# Fitting an antibody to a mouse doublecortin domain

How can an antibody cover an exposed phenylalanine and proline while also accommodating the arginines and glutamates around them? Nonpolar rings favor burial, whereas charged groups need water or a partner. This site on the doublecortin domain of mouse Doublecortin domain-containing protein 2C poses both demands.

Target sequence: KTILVYRNGDQFYVGRKFVFSRRRVANFEALLEQLTEQVEVPFGVRRLYTPTRGHPVLGLDALQTGGKYVAAGRERFKKLDYI

Starting antibody Fv: VH: QVQLVQSGAEVKKPGASVKVSCKAFGYTFTKHLIHWVRQAPGQGLEWVGWIRIKSGWTNYAQKFQGRVTMTRDTSISTAYMELSRLRSDDTAVYYCARYEFKIRALDIWGQGTMVTVSS VL: DIQMTQSPSSVSASVGDRVTIACRASESIENDLNWYQQRPGKAPQLLIYAATKLQSGVPSRFSGSGSGTDFTLTINSLQPEDFATYYCQQLDYPTLTFGGGTKLEIK

Structure prediction before any mutation:
């Protein structure tokens, strides 16, 4: 599966491609750990949001191939033109 | 076996610069942040900033902006903090500490480097 | 910016006592609060992370509680080696802040 991941609060952050499979990523926490290695969120990725409406993504089943998501730490979603 | 070992004590005059090193052992250096924290004699802990080892991305406390530079050399697993235009109130022990993302805490600390700034 | 208030600034207690140290954040920080012990002349050491979770190797007489804005470190049955200064610390994205410290003196 391939997704594009943006950084919350940074409209100039170029979306990063993240490729994963369920065999390599067992649960949502493991996904967030791998995103933390690739997306420069200061204290680590804790939340994912949809890019337009900022709805929280709560599990692996909500992720779609070609989907776009915004990574954040503890802070709230910031509505910007990420795409 | 995981540890951070810092360079030795420094004595500097006002206006000079100091560069403190922090060598990492026993873990994958590039998977963590290194934070720098200082402690003036008899005082509490004061955060100076962090560096994300893999990318080199840094963030500094506002009071140190323009005077501090944090770097690293991944080939020797070493982080550096350089503080310029030193003042007497920069006299402190400077610690490096590893930030562990899984627990979101500073789980391993160096032994500290005393930097004394005096005329 | 989130302000951290740590109290008391110092406390004297006897071996065997139960000691409670408080830390308060000006805004909710959920469970992003850590506690460190610093013995005289030594580097700080992590005691508790995520407000309540005991770091490996830390004696069970230490416990942390709280969430949101109010947090407590408790030492049950105080031992002589617990003479130290204790710091709370929070993660205030993208920065990090320590409490002012609590010096624990053994009577």

All structures and binding effects here are computed, and only experiments could confirm them. HC and LC mark the antibody's heavy and light chains, each numbered sequentially; unprefixed residues belong to the target. Each round is compared with the working design, the best so far, and substitutions carry forward only where stated.

## Round 1: HC W57→L

HC W57, in CDR-H2, lies against R7, E40 and P42. What happens with leucine there?

The substitution is predicted to be neutral. Leucine makes no lasting contact, while LC N31 gains a hydrogen bond to R46. The large ring seems dispensable.

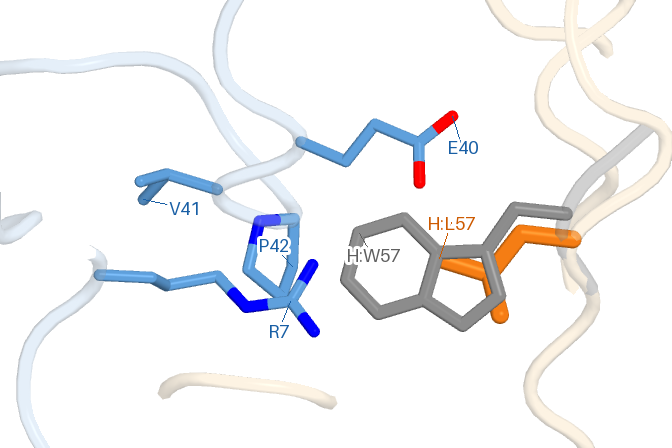
HC W57→L, with the old side chain gray, the new one orange, and target R7, E40, V41 and P42 blue. These views use one predicted model apiece and draw its polar contacts as dashes; the text goes by what most predictions agree on, which may be fewer bonds.

## Round 2: HC Y99→F and LC L96→I

HC Y99, in CDR-H3, touches F43 and hydrogen-bonds to its backbone; LC L96, in CDR-L3, only grazes F43. How do phenylalanine and isoleucine compare?

Predicted binding is stronger, and both enter the working design. Each rests against F43. Better nonpolar packing may outweigh losing the hydroxyl's bond and another between HC R52 and the V41 backbone.

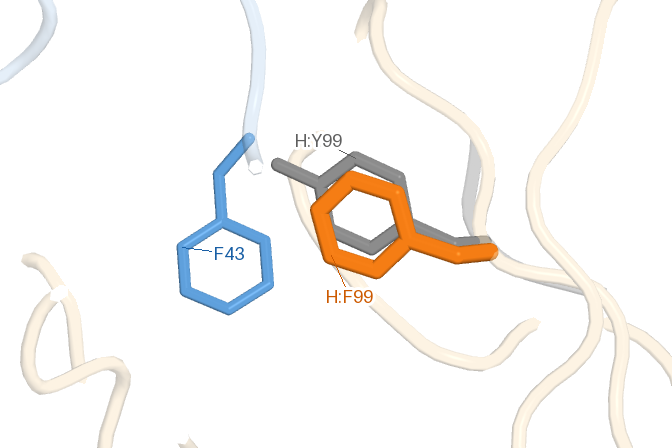
HC Y99→F beside F43.

## Round 3: HC F99→L and LC I96→M

Both residues contact F43. Can leucine and methionine do the same job?

The pair is predicted to destabilize the complex greatly, and no reliable binding arrangement emerges. Shape may matter here as well as hydrophobicity.

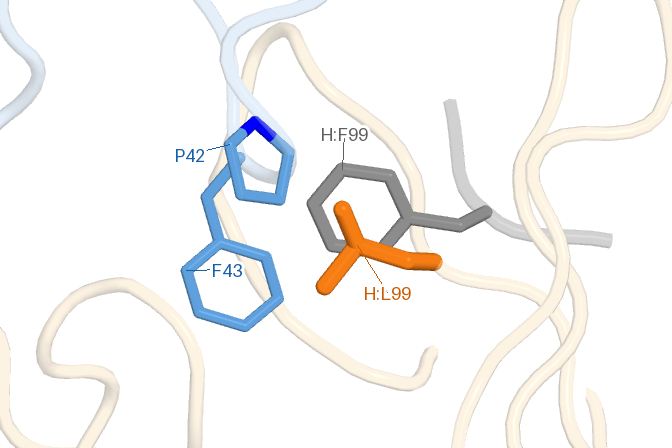
HC F99→L with P42 and F43.

## Round 4: HC W57→R and HC R104→Y

HC W57 meets R7, E40 and P42, while HC R104, in CDR-H3, presses against the similarly charged R46. What follows from arginine and tyrosine?

Predicted binding is much weaker. The antibody cannot be placed with confidence, so contacts cannot show which substitution is responsible.

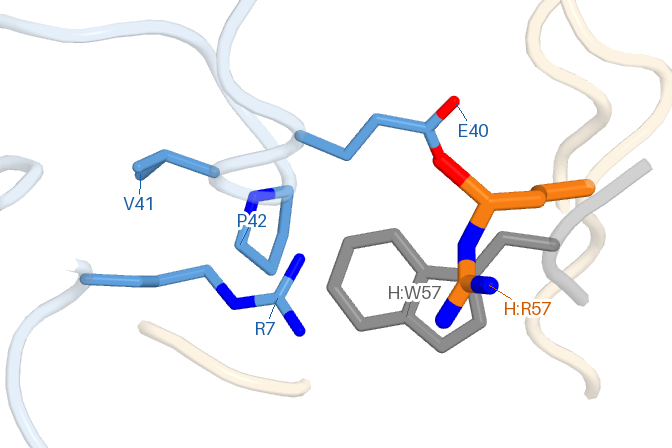
HC W57→R with R7, E40 and P42.

## Round 5: HC R52→Q

HC R52, in CDR-H2, touches E40 and hydrogen-bonds to the T36 backbone. What does glutamine do?

It is predicted to be deleterious. Glutamine bonds to R7 and the E40 backbone, but HC W57 loses its contacts and HC K54 approaches the like-charged R16. That rearrangement may cost more than the new bonds repay.

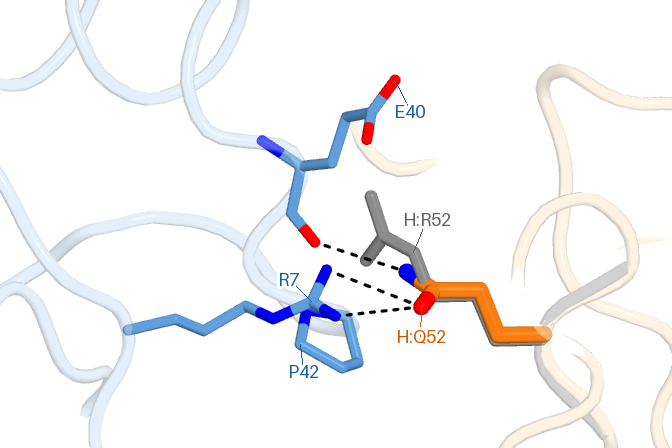
HC R52→Q with R7, E40 and P42, the old binder overlaid on the new pose.

## Round 6: HC S55→L and HC F101→L

HC S55, in CDR-H2, touches E40; HC F101, in CDR-H3, covers T36, F43 and G44. How does leucine fare at both?

Modelled binding weakens sharply, leaving no dependable pose. Crowding near E40 or loss of the aromatic surface could contribute.

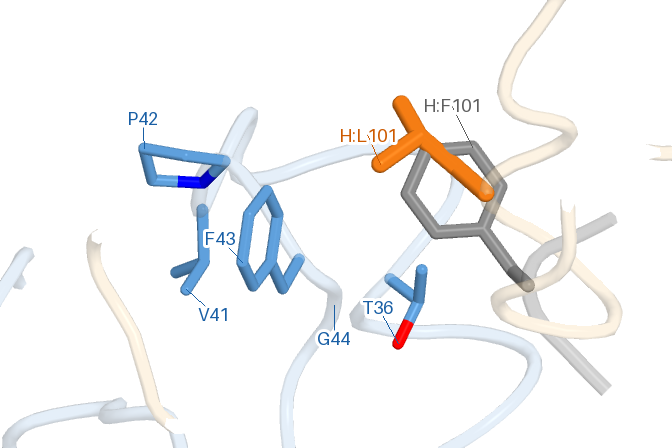
HC F101→L with T36, F43 and G44.

## Round 7: HC W57→Y and LC D32→W

HC W57 contacts R7, E40 and P42, and LC D32, in CDR-L1, forms salt bridges with R46 and R74. What do tyrosine and tryptophan bring?

They are predicted to be strongly deleterious, and the pose is uncertain. A plausible cause is replacing a small acid between arginines with a bulky neutral ring, though neither change is isolated.

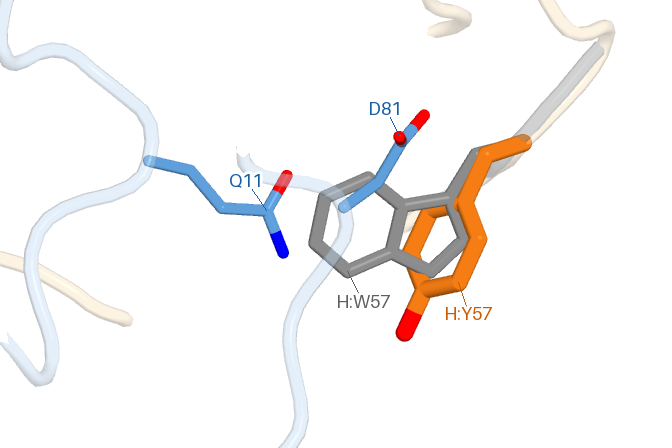
HC W57→Y with Q11 and D81, the old binder overlaid on the new pose.

## Round 8: HC W57→N and LC D32→E

What if asparagine replaces that ring beside R7, E40 and P42, while the acid bridging R46 and R74 lengthens?

Predicted binding is weaker. LC E32 keeps both bridges, but LC E30 loses its bridge to R46, and HC N57 scarcely reaches E40. The longer acid may disturb its neighbor.

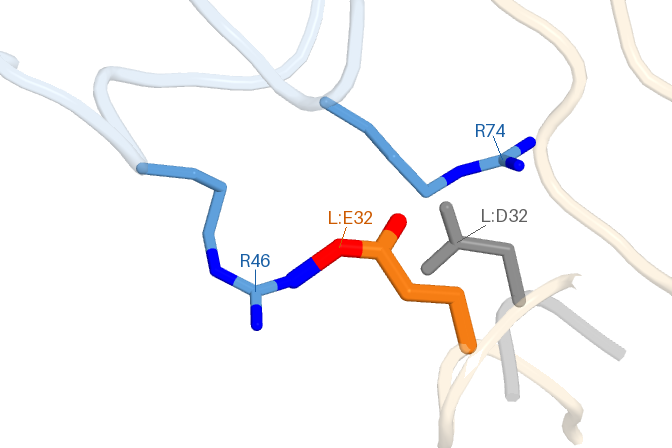
LC D32→E with R46 and R74.

## Round 9: HC R104→Y and LC I96→V

HC R104 adjoins R46, and LC I96 touches F43. How do tyrosine and the smaller valine perform?

A large destabilization is predicted, without a trustworthy pose. Round 4 also included HC R104→Y, hinting that this arginine is useful despite its charge, but each round had a second substitution.

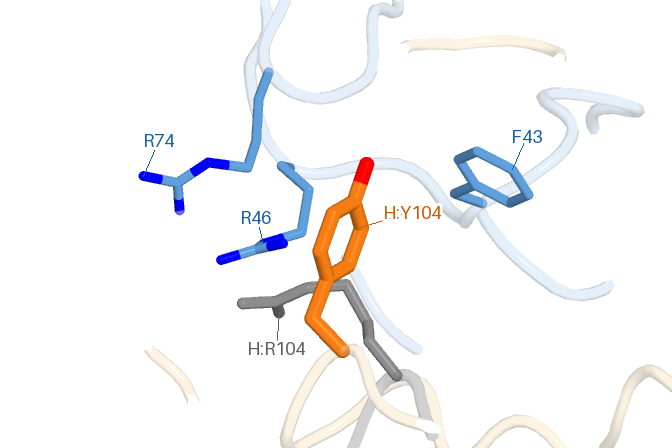
HC R104→Y with F43, R46 and R74.

## Round 10: HC S55→Y

HC S55 sits against E40. What is the effect of tyrosine alone?

Predicted binding is far weaker, and the antibody finds no convincing placement. Together with round 6, this suggests little room for bulk here.

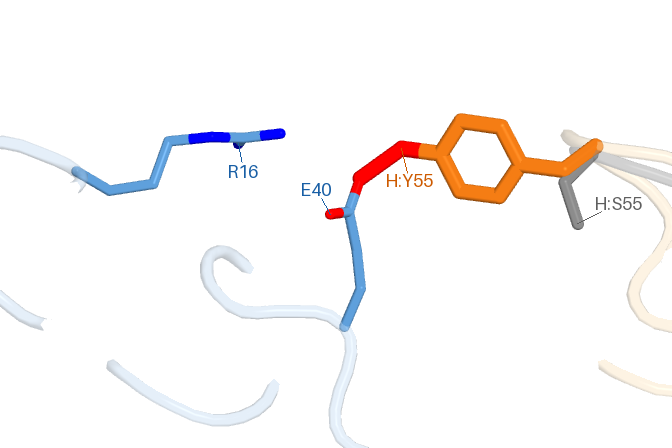
HC S55→Y with R16 and E40, the old binder overlaid on the new pose.

## Round 11: HC R52→M and HC F101→Q

HC R52 contacts E40 and the T36 backbone; HC F101 covers T36, F43 and G44. What if the first turns nonpolar and the second polar?

Predicted binding is essentially unchanged. Methionine touches E40 and P42, glutamine hydrogen-bonds to the V41 and P42 backbones, and HC K31 gains a salt bridge with E37. These gains may balance the lost contacts.

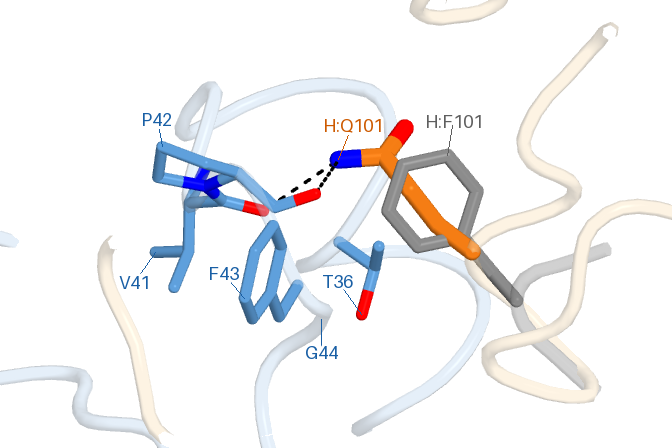
HC F101→Q with T36, V41, P42 and F43.

## Round 12: HC W57→T and HC F99→I

These rings contact R7, E40 and P42, and F43, respectively. Can smaller, branched residues replace them?

The pair is predicted to be highly deleterious, with no reliable pose. As in round 3, removing the HC F99 ring may spoil the fit around F43.

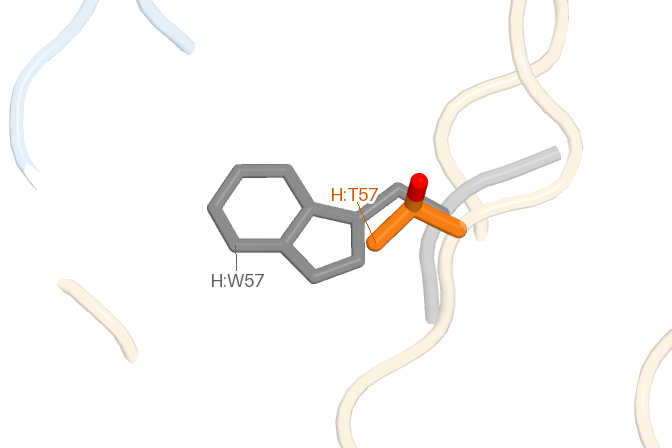
HC W57→T, the old binder overlaid on the new pose, with no target residue near enough to draw.

## Round 13: HC W50→V and HC R52→N

HC W50, in CDR-H2, lies over P42 and F43, while HC R52 meets T36 and E40. What does shortening both do?

Computed binding falls steeply, and the arrangement is unresolved. Valine may leave the nonpolar patch uncovered, though asparagine could also contribute.

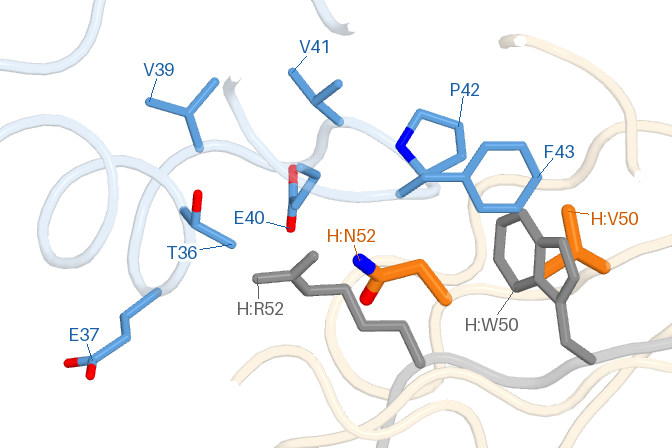
HC W50→V and HC R52→N with T36, E40, P42 and F43.

## Round 14: LC L91→N and LC P94→K

In CDR-L3, LC L91 touches F43 and bonds through its backbone to R74; LC P94 touches P42. How do asparagine and lysine fare?

They are predicted to stabilize the complex, and both are kept. Those contacts persist, and HC R104 gains a hydrogen bond to the F43 backbone. Removing proline may let the loop settle differently.

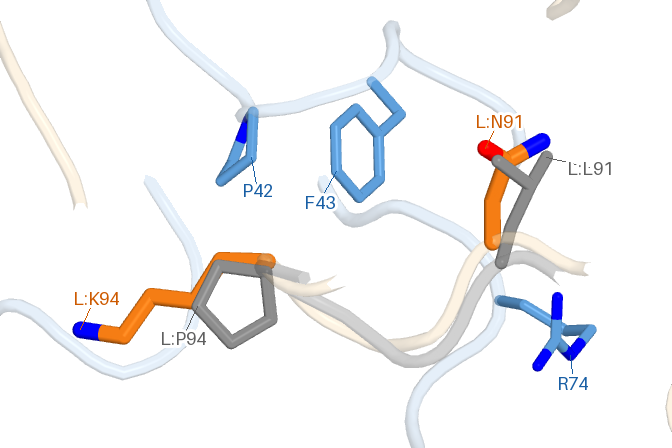
LC L91→N and LC P94→K with P42, F43 and R74.

## Round 15: HC W57→Q and LC N91→V

HC W57 still meets R7, E40 and P42, and LC N91 contacts F43 and R74. What changes with glutamine and valine?

The predicted effect is neutral. Valine preserves both contacts, while glutamine only brushes R7 and E40. A new salt bridge between LC D92 and R74 may compensate.

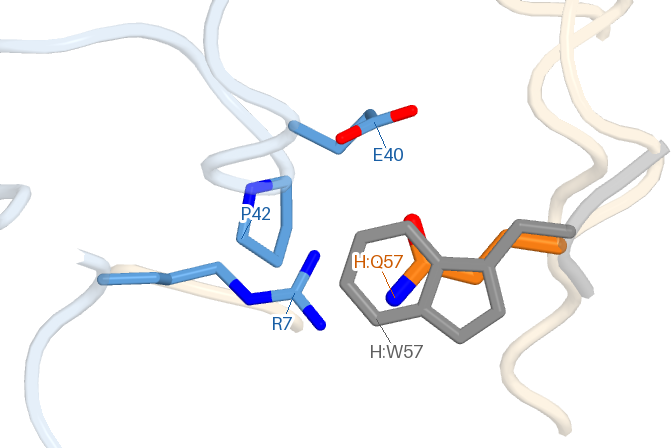
HC W57→Q with R7, E40 and P42.

## Round 16: HC F99→Y and HC F101→Y

Both rings touch F43, and HC F101 also meets T36 and G44. What does adding a hydroxyl to each do?

It weakens predicted binding. Both keep their packing, and HC Y99 bonds to the F43 backbone while HC R104 stops doing so. Burying hydroxyls may cost more than it returns.

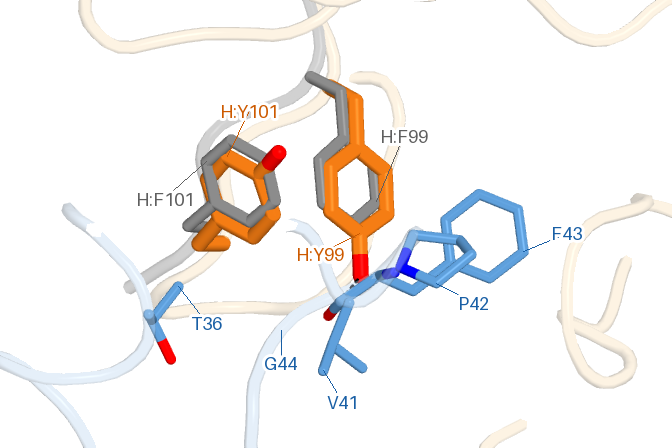
HC F99→Y and HC F101→Y with T36, F43 and G44.

## Round 17: LC N91→L

LC N91 touches F43 and bonds through its backbone to R74. What happens when leucine returns?

Predicted binding is stronger, and leucine stays. It keeps the same partners, but its nonpolar side chain probably suits F43 better. This points to LC P94→K as the source of round 14's gain.

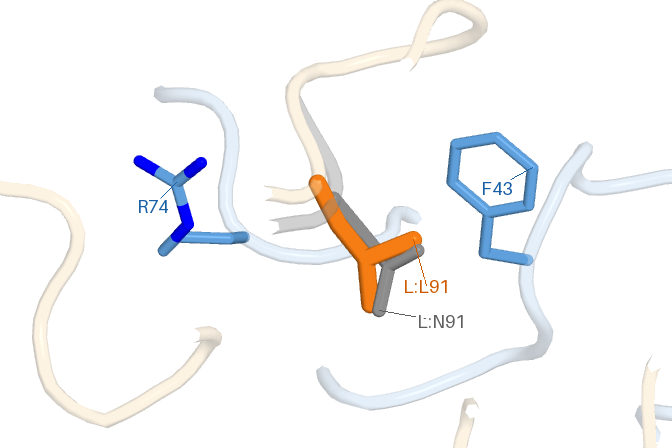
LC N91→L with F43 and R74.

## Round 18: HC W57→E and HC T58→I

HC W57 rests against R7, E40 and P42; neighboring HC T58 has no lasting target contact. How do glutamate and isoleucine compare?

The pair is predicted to be beneficial and joins the working design. Glutamate forms a salt bridge with R7, and HC R52 shifts its backbone partners from T36 to V41 and P42. Charge pairing is a likely reason, although isoleucine, also without steady contact, could help indirectly.

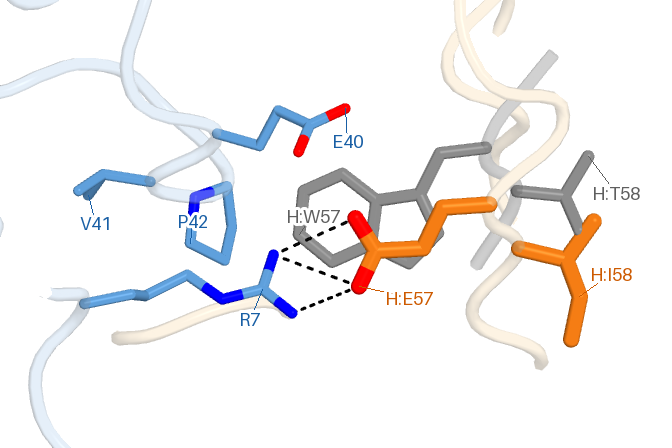
HC W57→E and HC T58→I with R7, E40, V41 and P42.

## Round 19: HC I58→T and LC K94→D

HC I58 lacks a steady target partner, and LC K94 touches P42. What follows from threonine and aspartate?

They are predicted to destabilize the complex. Aspartate still touches P42 and threonine gains no partner, so the contacts leave this unexplained.

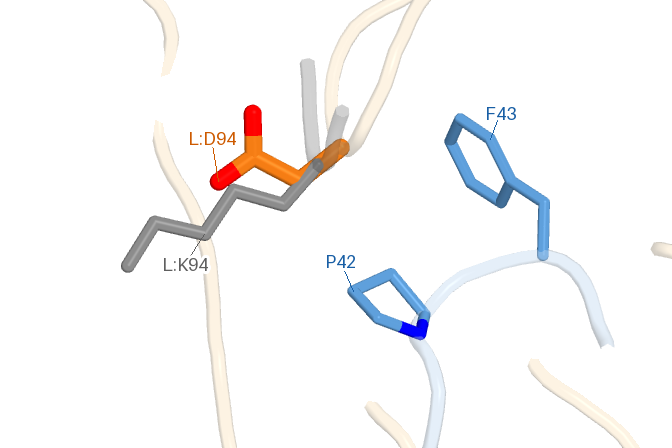
LC K94→D with P42 and F43.

## What this target asks of a binder

The best design comes from round 18 and carries HC W57→E, HC T58→I, HC Y99→F, LC P94→K and LC L96→I. Its interface is confidently modelled, and its predicted binding is far stronger than at the start.

Final sequence: VH: QVQLVQSGAEVKKPGASVKVSCKAFGYTFTKHLIHWVRQAPGQGLEWVGWIRIKSGEINYAQKFQGRVTMTRDTSISTAYMELSRLRSDDTAVYYCARFEFKIRALDIWGQGTMVTVSS VL: DIQMTQSPSSVSASVGDRVTIACRASESIENDLNWYQQRPGKAPQLLIYAATKLQSGVPSRFSGSGSGTDFTLTINSLQPEDFATYYCQQLDYKTITFGGGTKLEIK

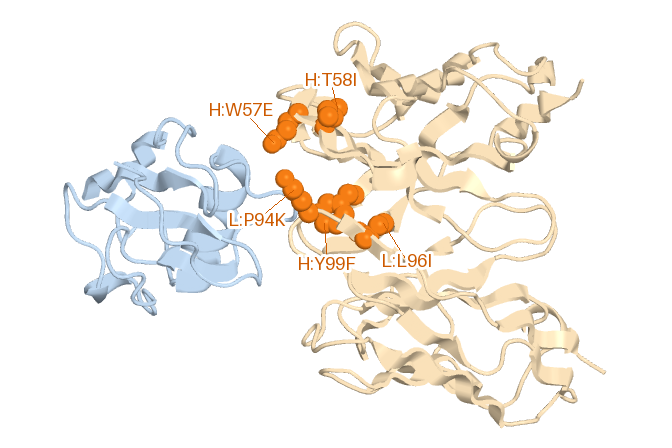
The final complex, with the target pale blue, the binder pale orange and the changed side chains as orange spheres.

The predictions favor a nonpolar enclosure for F43, with aromatic HC W50 and HC F99 and aliphatic LC L91 and LC I96. HC F101 adds cover, though glutamine is tolerated there alongside HC M52. Around this core, they favor acids facing arginines: HC E57 at R7, and LC E30, LC D32 and LC D92 at the cluster of R46, R47 and R74. They also support LC K94 beside P42, and keeping HC R52 and HC R104, which hydrogen-bond to the target's backbone.

The predictions argue against a bulky residue at HC 55 and glutamine at HC 52. Less directly, because those substitutions came in pairs, they disfavor losing the rings at HC 50 and HC 99, enlarging LC D32, and placing tyrosine at HC 104 or aspartate at LC 94.